# Swaps in a minibinder against a GNAT acetyltransferase

A phenylalanine on a β-strand marks this site on a GNAT-family acetyltransferase from Acaryochloris marina. The starting design, a 65-residue minibinder with two helices, laid its first helix across that ring and an adjoining target helix. All structures and binding effects described here were predicted by computation, and none was measured.

Target: MRPAVGGDVEALFSIHRSAMHEYVDRIWGWDDDWQQNQFFKDFNLLNHCLAICKVDEPVGFVCFQSGPDAILIRTIELAKDYQGRGIANALFEQLIDVSEDSGKSIQLQVFKINDRARCLYERLGFVVIGQTEYHYQMEFRA

Starting binder: MKKNYKPQLRKFLEIQDEYRKDQEELAKKKDDMSEEEYKKEMEKIEEVYRKKLEEWRKELDNEDV

Predicted starting complex, target first:
């Protein structure tokens, strides 16, 4: 895993499309040109992202920001071929260990229609603390 | 078989905490600045953050796989 850079943007968008297309399409409809343009506009967001690589090729990425009392996870996404291998579970377990060492909670949002991700987070010890129109807000308390 | 991400996660949190603390220190001085001075100082903080990420990436590129 390494800091994401500008050269990764196309690979990271391909991962984002494969991971989020189903949910975004069901809620709003997927507009590929609009989604791609928004993803590239958020270049500063890359400064909060780590690329998960196989032989220097991104196969996933995680974006988070560290607050004084909590880590806000913005995105954790894996390419389709790397889903269901326990990679996300291992990453969350290790992030929990690191956050507990620093005394910080972890916060995230998950689409209400994404039952698989919500169930994973509940197994990891996250609890629902609120919601928006399309998302549950969840927290792991240290 | 598990990949150990913890060193990279810790380092990233460390760099982000430094960035956040710099932003907080600048925010304490906001009332003593014009909006233009504040924006300029924030751009300097963002550049320091980008440089730290770049330096860390170079360290990772030099490690054996």
């Amino acid at each position: 895993m390494r800091p994401a850079v500008g050269g990764d943007v196309e690979a990271l968008f391909s991962i984002h499309r494969s991971a989020m297309h189903e949910y975004v399409d069901r809620i709003w409809g997927w507009d590929d040109d609009w989604q791609q343009n928004q993803f590239f506009k958020d270049f500063n967001l890359l400064n909060h992202c780590l690329a998960i690589c196989k032989v220097d090729e991104p196969v996933g990425f995680v974006c988070f920001q560290s607050g004084p009392d909590a880590i806000l996870i913005r995105t954790i996404e894996l390419a389709k071929d790397y889903q269901g291998r326990g990679i996300a579970n291992a990453l969350f377990e290790q992030l929990i260990d690191v956050s507990e060492d620093s005394g910080k909670s972890i916060q995230l949002q998950v689409f209400k229609i994404n039952d698989r991700a919500r169930c994973l987070y509940e197994r990891l010890g996250f609890v629902v603390i609120g919601q928006t129109e399309y998302h549950y807000q969840m927290e792991f308390r240290a | 078989m598990k990949k150990n991400y913890k060193p990279q996660l810790r380092k990233f949190l460390e760099i982000q905490d430094e960035y956040r603390k710099d932003q907080e220190e600048l925010a304490k001085k906001k009332d003593d600045m014009s909006e233009e001075e504040y924006k300029k100082e924030m751009e300097k903080i963002e550049e320091v953050y980008r440089k730290k990420l770049e330096e860390w990436r170079k360290e990772l590129d030099n490690e054996d796989v």

That ring, target Phe64, met binder Leu9, Phe12, Leu13 and Gln16. Each trial was compared with the template, meaning the best design up to that point.

## Trial 1: K3R and Q16R

K3R and Q16R together scored level with the template. In the binder's opening loop, Arg3 kept lysine's backbone hydrogen bond to target Gln94. On the first helix, Gln16 had bonded to the backbone of target Phe64 and Ser66, whereas Arg16 bonded to His48 and the Gln65 backbone. Binder Asp17 and Arg20 lost their bonds to Ser66, so gains and losses may have cancelled.

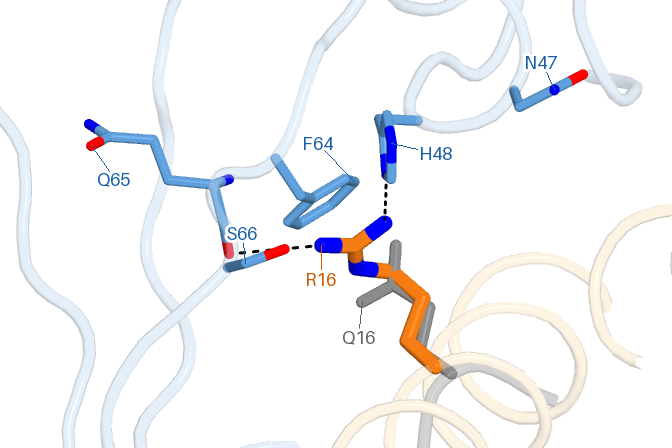
Q16R beside target His48, Phe64, Gln65 and Ser66, with the old side chain gray, the new one orange and target residues blue. Only one of the repeated predictions is pictured each time, with dashes for its possible hydrogen bonds; the text counts only contacts that most of the models share.

## Trial 2: D64N

The swap D64N made no appreciable difference. Neither residue held a steady target contact from this spot in the binder's tail, so the charge apparently mattered little.

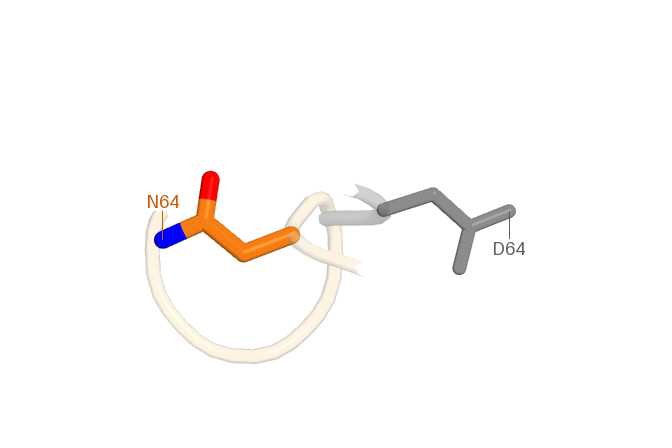
D64N, with no target residue near enough to draw.

## Trial 3: K3L

With K3L, the score held steady. Leucine kept the backbone bond to target Gln94 and added nonpolar contact with Ile87 and Ala90, evidently too little to matter.

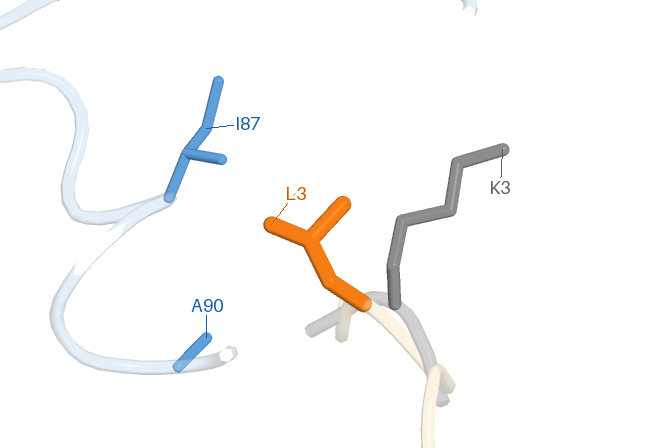
K3L beside target Ile87 and Ala90.

## Trial 4: K3Y and E63D

The modelled interface improved with K3Y and E63D. Where lysine had offered only its backbone, Tyr3 lay against target Gly86, Ile87 and Ala90 and hydrogen-bonded to the Arg85 backbone. Binder Tyr5 also reached Ile87 and Ala90. In the tail, Asp63 touched target Val55, whereas glutamate had no steady partner.

A ring with a polar tip plausibly suits the start of this target helix, although neither swap was tested alone. Both entered the template.

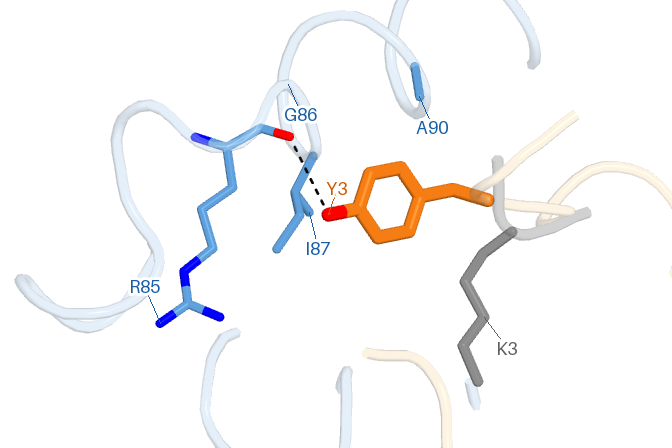
K3Y beside target Arg85, Gly86, Ile87 and Ala90.

## Trial 5: L53P and N62I

The pair L53P and N62I scored below the template. On the second helix, Pro53 kept leucine's contact with target Pro3 but lost Asn47, as did binder Tyr49. In the template's tail, Asn62 had hydrogen-bonded to target Val55 and Asp56, while Ile62 found no steady contact. Either a proline-distorted helix or a released tail could explain the decline.

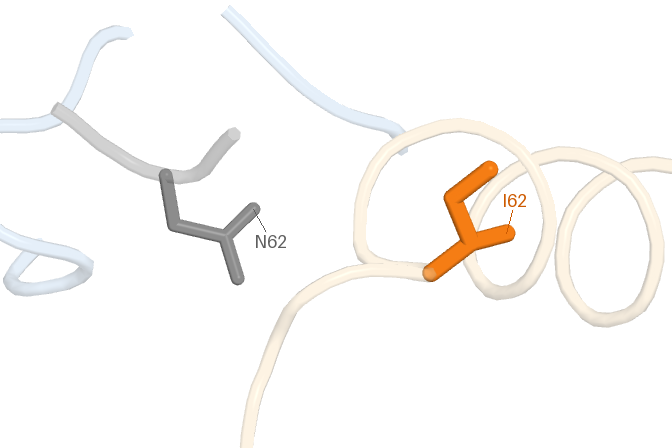
N62I, with the old binder laid onto the new pose and no target residue near enough to draw.

## Trial 6: L60T

L60T left the modelled interface about as good as before. Leu60, just past the second helix, had rested against target Arg2, which the smaller threonine only grazed. New tail contacts with target Met1 and Ile87 may have compensated.

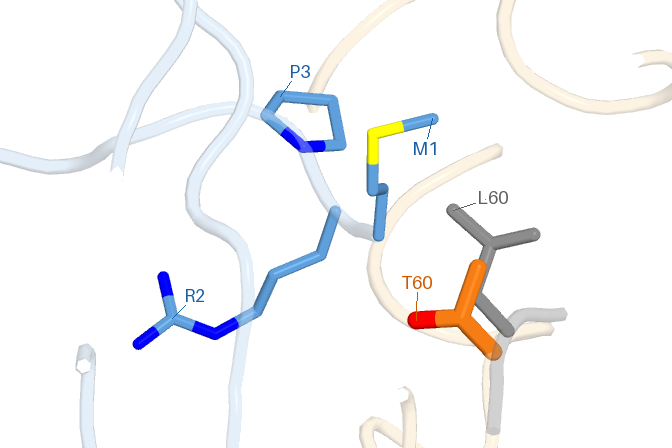
L60T beside target Met1, Arg2 and Pro3.

## Trial 7: Y3I and Q16H

Under Y3I and Q16H, the modelled interface deteriorated. Ile3 kept only the backbone bond to target Gln94, giving up tyrosine's hold on Arg85, Gly86, Ile87 and Ala90. His16 gained a bond to target His48 but lost Phe64. Losing the tyrosine is a plausible cause, though histidine may share the blame.

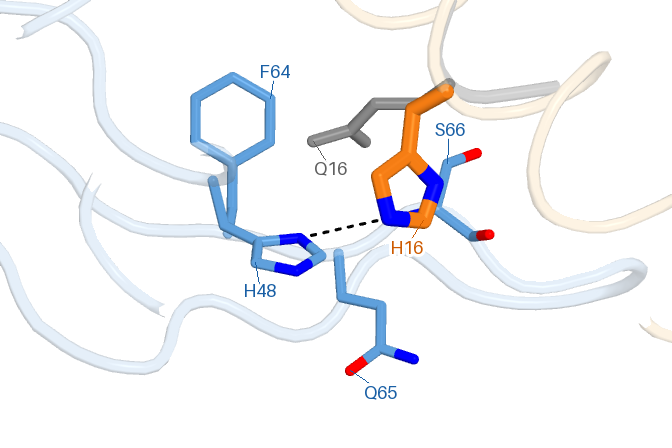
Q16H beside target His48, Phe64, Gln65 and Ser66.

## Trial 8: Y5N and Y19H

Combining Y5N and Y19H lowered the score. Tyr5, early in the first helix, had covered target Met1, Ile87, Ala90 and Leu91. Of these, the small, polar Asn5 kept only Met1, and despite its new bond to Gln94, binder Tyr3 lost much of its own hold. Tyr19 had merely brushed target His48 and His19 had no steady contact, so position 5 seems the likelier cause.

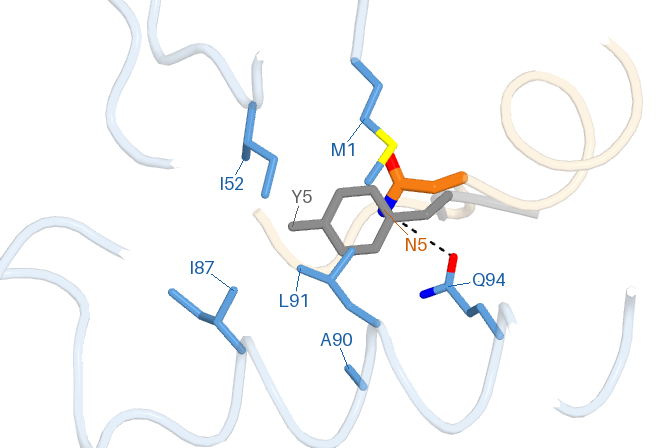
Y5N beside target Met1, Ile52, Ile87, Ala90, Leu91 and Gln94.

## Trial 9: Y49F

Y49F scored on a par with the template. Removing this second-helix hydroxyl cost a bond to the backbone of target Asn47, but the ring stayed against Asn47 and also met His48. The hydroxyl appeared dispensable.

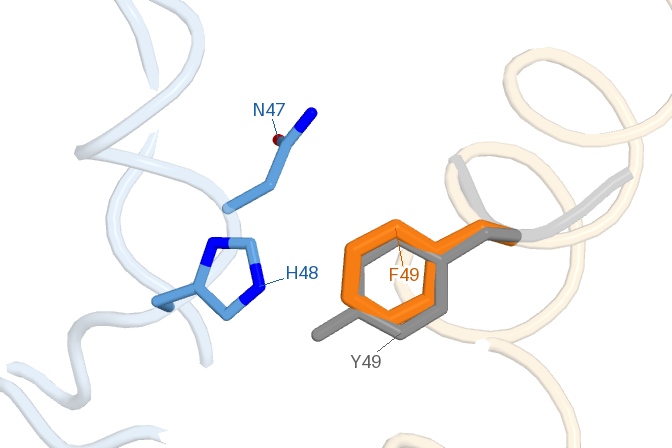
Y49F beside target Asn47 and His48.

## Trial 10: V65I

Little changed with V65I. The binder's last residue still touched target Lys54, Val59 and Tyr82, and its extra carbon reached Ile87 without evident benefit.

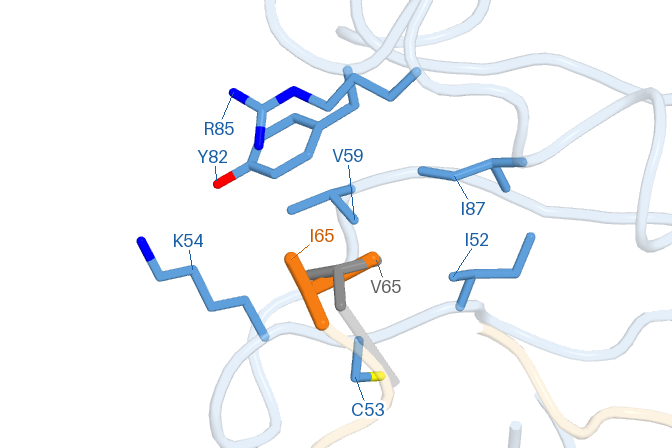
V65I beside target residues including Lys54, Val59, Tyr82 and Ile87.

## Trial 11: L13V

L13V scored above the template. Midway along the first helix, valine kept leucine's contacts with target Phe64 and Val98 but gave up Ser66 and Ile71. Binder Leu9 lost Phe64 and Leu91, while Lys6 gained a salt bridge to target Asp101. A smaller side chain may have let the helix settle more comfortably, though the contacts alone do not explain the gain. Val13 joined the template.

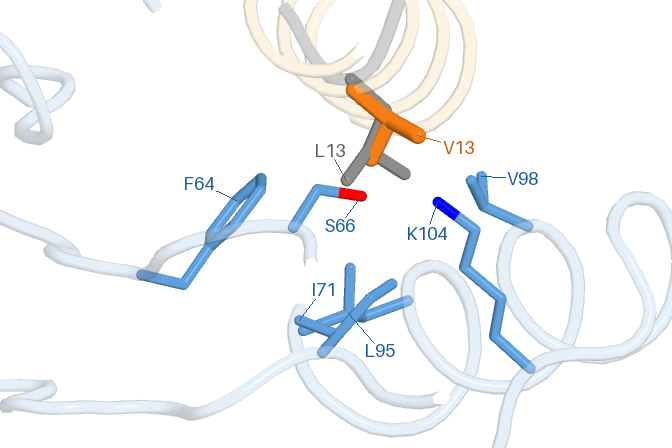
L13V beside target Phe64, Ser66, Ile71, Leu95, Val98 and Lys104.

## Trial 12: M1N and N62E

The score was essentially unmoved by M1N and N62E. Binder residue 1 only skimmed target Gln94 in either form. Glu62 lost asparagine's side-chain bond to target Asp56 and brought a like charge near it, but retained the backbone bonds to Val55 and Asp56, which may be what mattered.

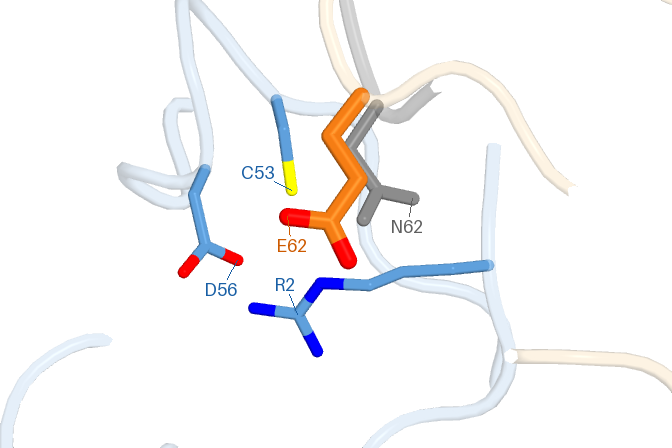
N62E beside target Arg2, Cys53 and Asp56.

## Trial 13: Y5F and W56F

With Y5F and W56F, the design fell below the template. Phe5 kept tyrosine's contacts and added target Ile52. On the second helix, Phe56 still met target Pro3 but no longer spanned to Leu50 as tryptophan had, and binder Lys6 lost its bridge to Asp101. The smaller ring at 56 is a reasonable suspect, but neither swap was isolated.

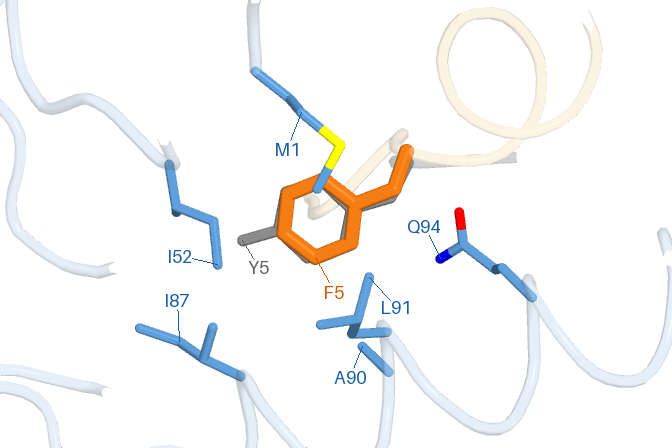
Y5F beside target Met1, Ile52, Ile87, Ala90, Leu91 and Gln94.

## Trial 14: Q8N and D64N

The modelled interface deteriorated sharply with Q8N and D64N. On the first helix, Gln8 had lain against target Met1, which Asn8 hardly reached. Asp64, unengaged in the starting design, had by now been bonding to the backbone of target Met1 and Cys53, whereas Asn64 had no steady contact. Binder Tyr3 also lost target Arg85, Gly86 and Ala90.

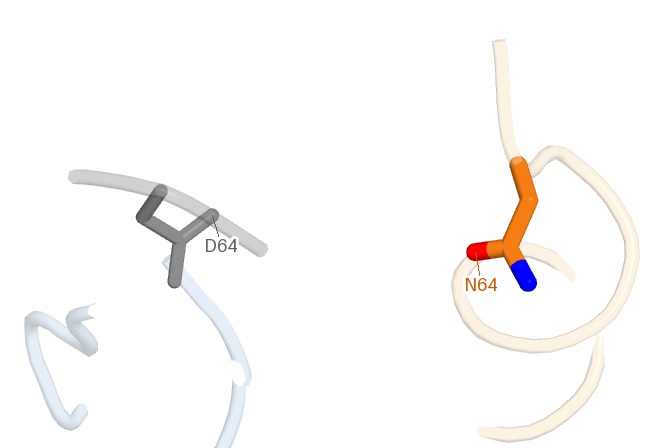
D64N, with the old binder laid onto the new pose and no target residue near enough to draw.

## Trial 15: Q8N

Q8N alone also scored far below the template, so it could account for the previous drop. This time Asn8 touched target Met1 and bonded to its backbone, yet binder Tyr3 lost the same partners. The shorter side chain may have shifted the binder's N-terminal end, though local contacts hardly explain so large a loss.

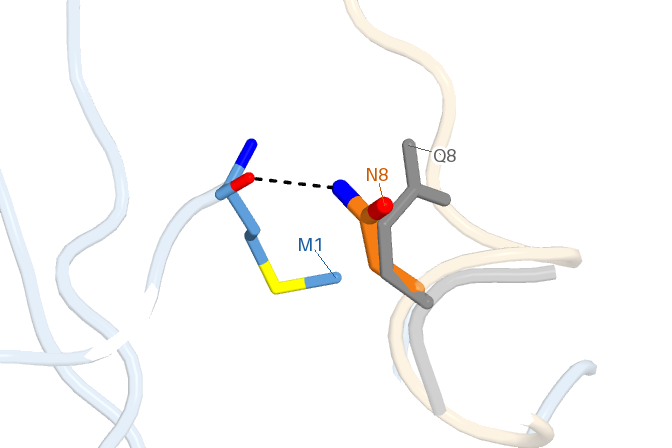
Q8N beside target Met1.

## Trial 16: F12I and L53A

F12I with L53A gave a poorer modelled interface. Ile12 kept target Leu50 and Phe64 but lacked the phenyl ring's reach to His48 and Cys49. Ala53 lost target Asn47, and so did binder Tyr49, just as with Pro53. Both swaps thinned the cover over the same region, and their shares could not be separated.

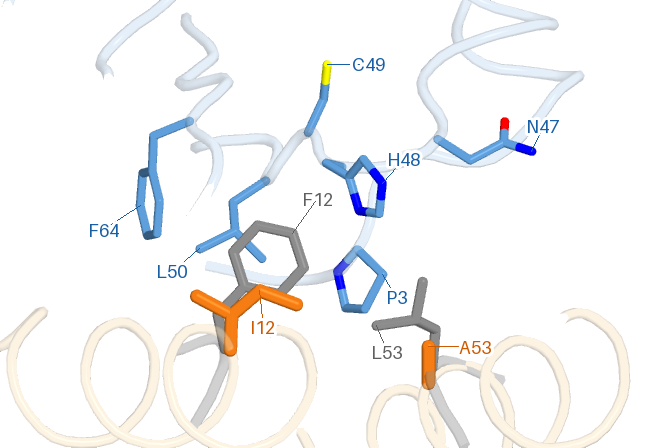
F12I and L53A beside target Pro3, Asn47, His48, Cys49, Leu50 and Phe64.

## Trial 17: R57E and D64N

R57E and D64N scored about the same as the template. On the second helix, Glu57 kept arginine's contacts with target Arg2 and Pro3, lost Val5, and formed no salt bridge. Asn64 preserved aspartate's bonds to the backbone of target Met1 and Cys53, suggesting that these needed no negative charge.

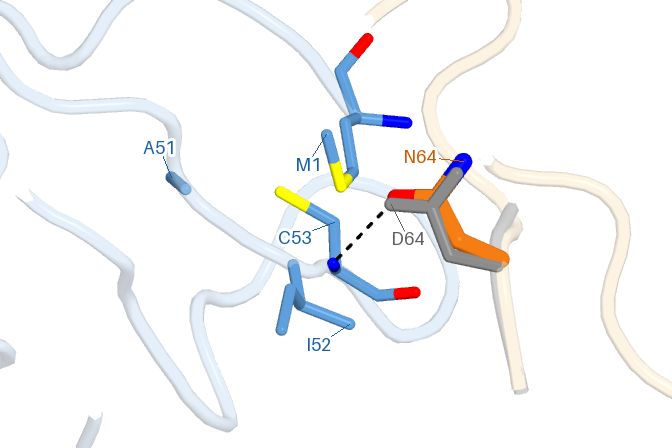
D64N beside target Met1, Ala51, Ile52 and Cys53.

## What this target wants from a binder

The best design came from trial 11. It carried K3Y, L13V and E63D, scored above the start and had a confidently predicted interface.

Final binder: MKYNYKPQLRKFVEIQDEYRKDQEELAKKKDDMSEEEYKKEMEKIEEVYRKKLEEWRKELDNDDV

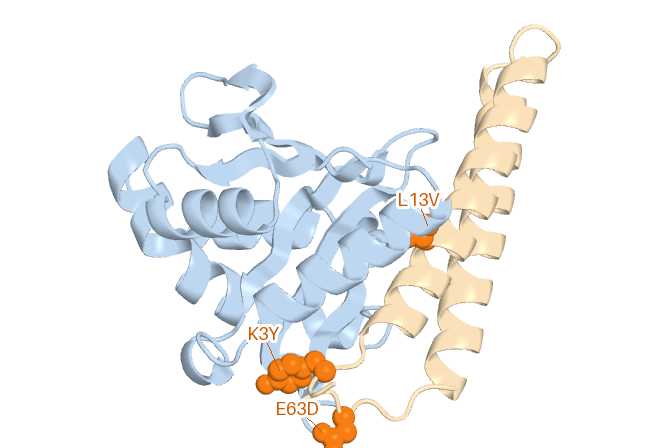
The final complex, with the target pale blue, the binder pale orange and side chains that differ from the start as orange spheres.

The predictions favored aromatic rings at binder positions 3 and 5, over target Ile87 and Ala90, with Tyr3 also bonding to the Arg85 backbone. They favored glutamine at 8 beside target Met1, and compact valine at 13 between Phe64 and Val98. Bulky Phe12, Leu53 and Trp56 covered target Pro3 and the stretch from Asn47 to Leu50, although their value was inferred only from paired swaps.

Polar contacts completed the modelled interface. Binder Gln16 bonded to the target backbone around Ser66, and the tail to the backbone at Cys53, Val55 and Asp56. Salt bridges, never swapped directly, joined binder Lys6 and Arg10 to target Asp101 and binder Asp17 to Lys104.

Binder positions 1, 49, 57, 60 and 65 tolerated the swaps tried. The predictions weighed most heavily against asparagine at 8, and more tentatively against smaller side chains at 3, 5, 12, 53 and 56 or a tail that loses its backbone bonds.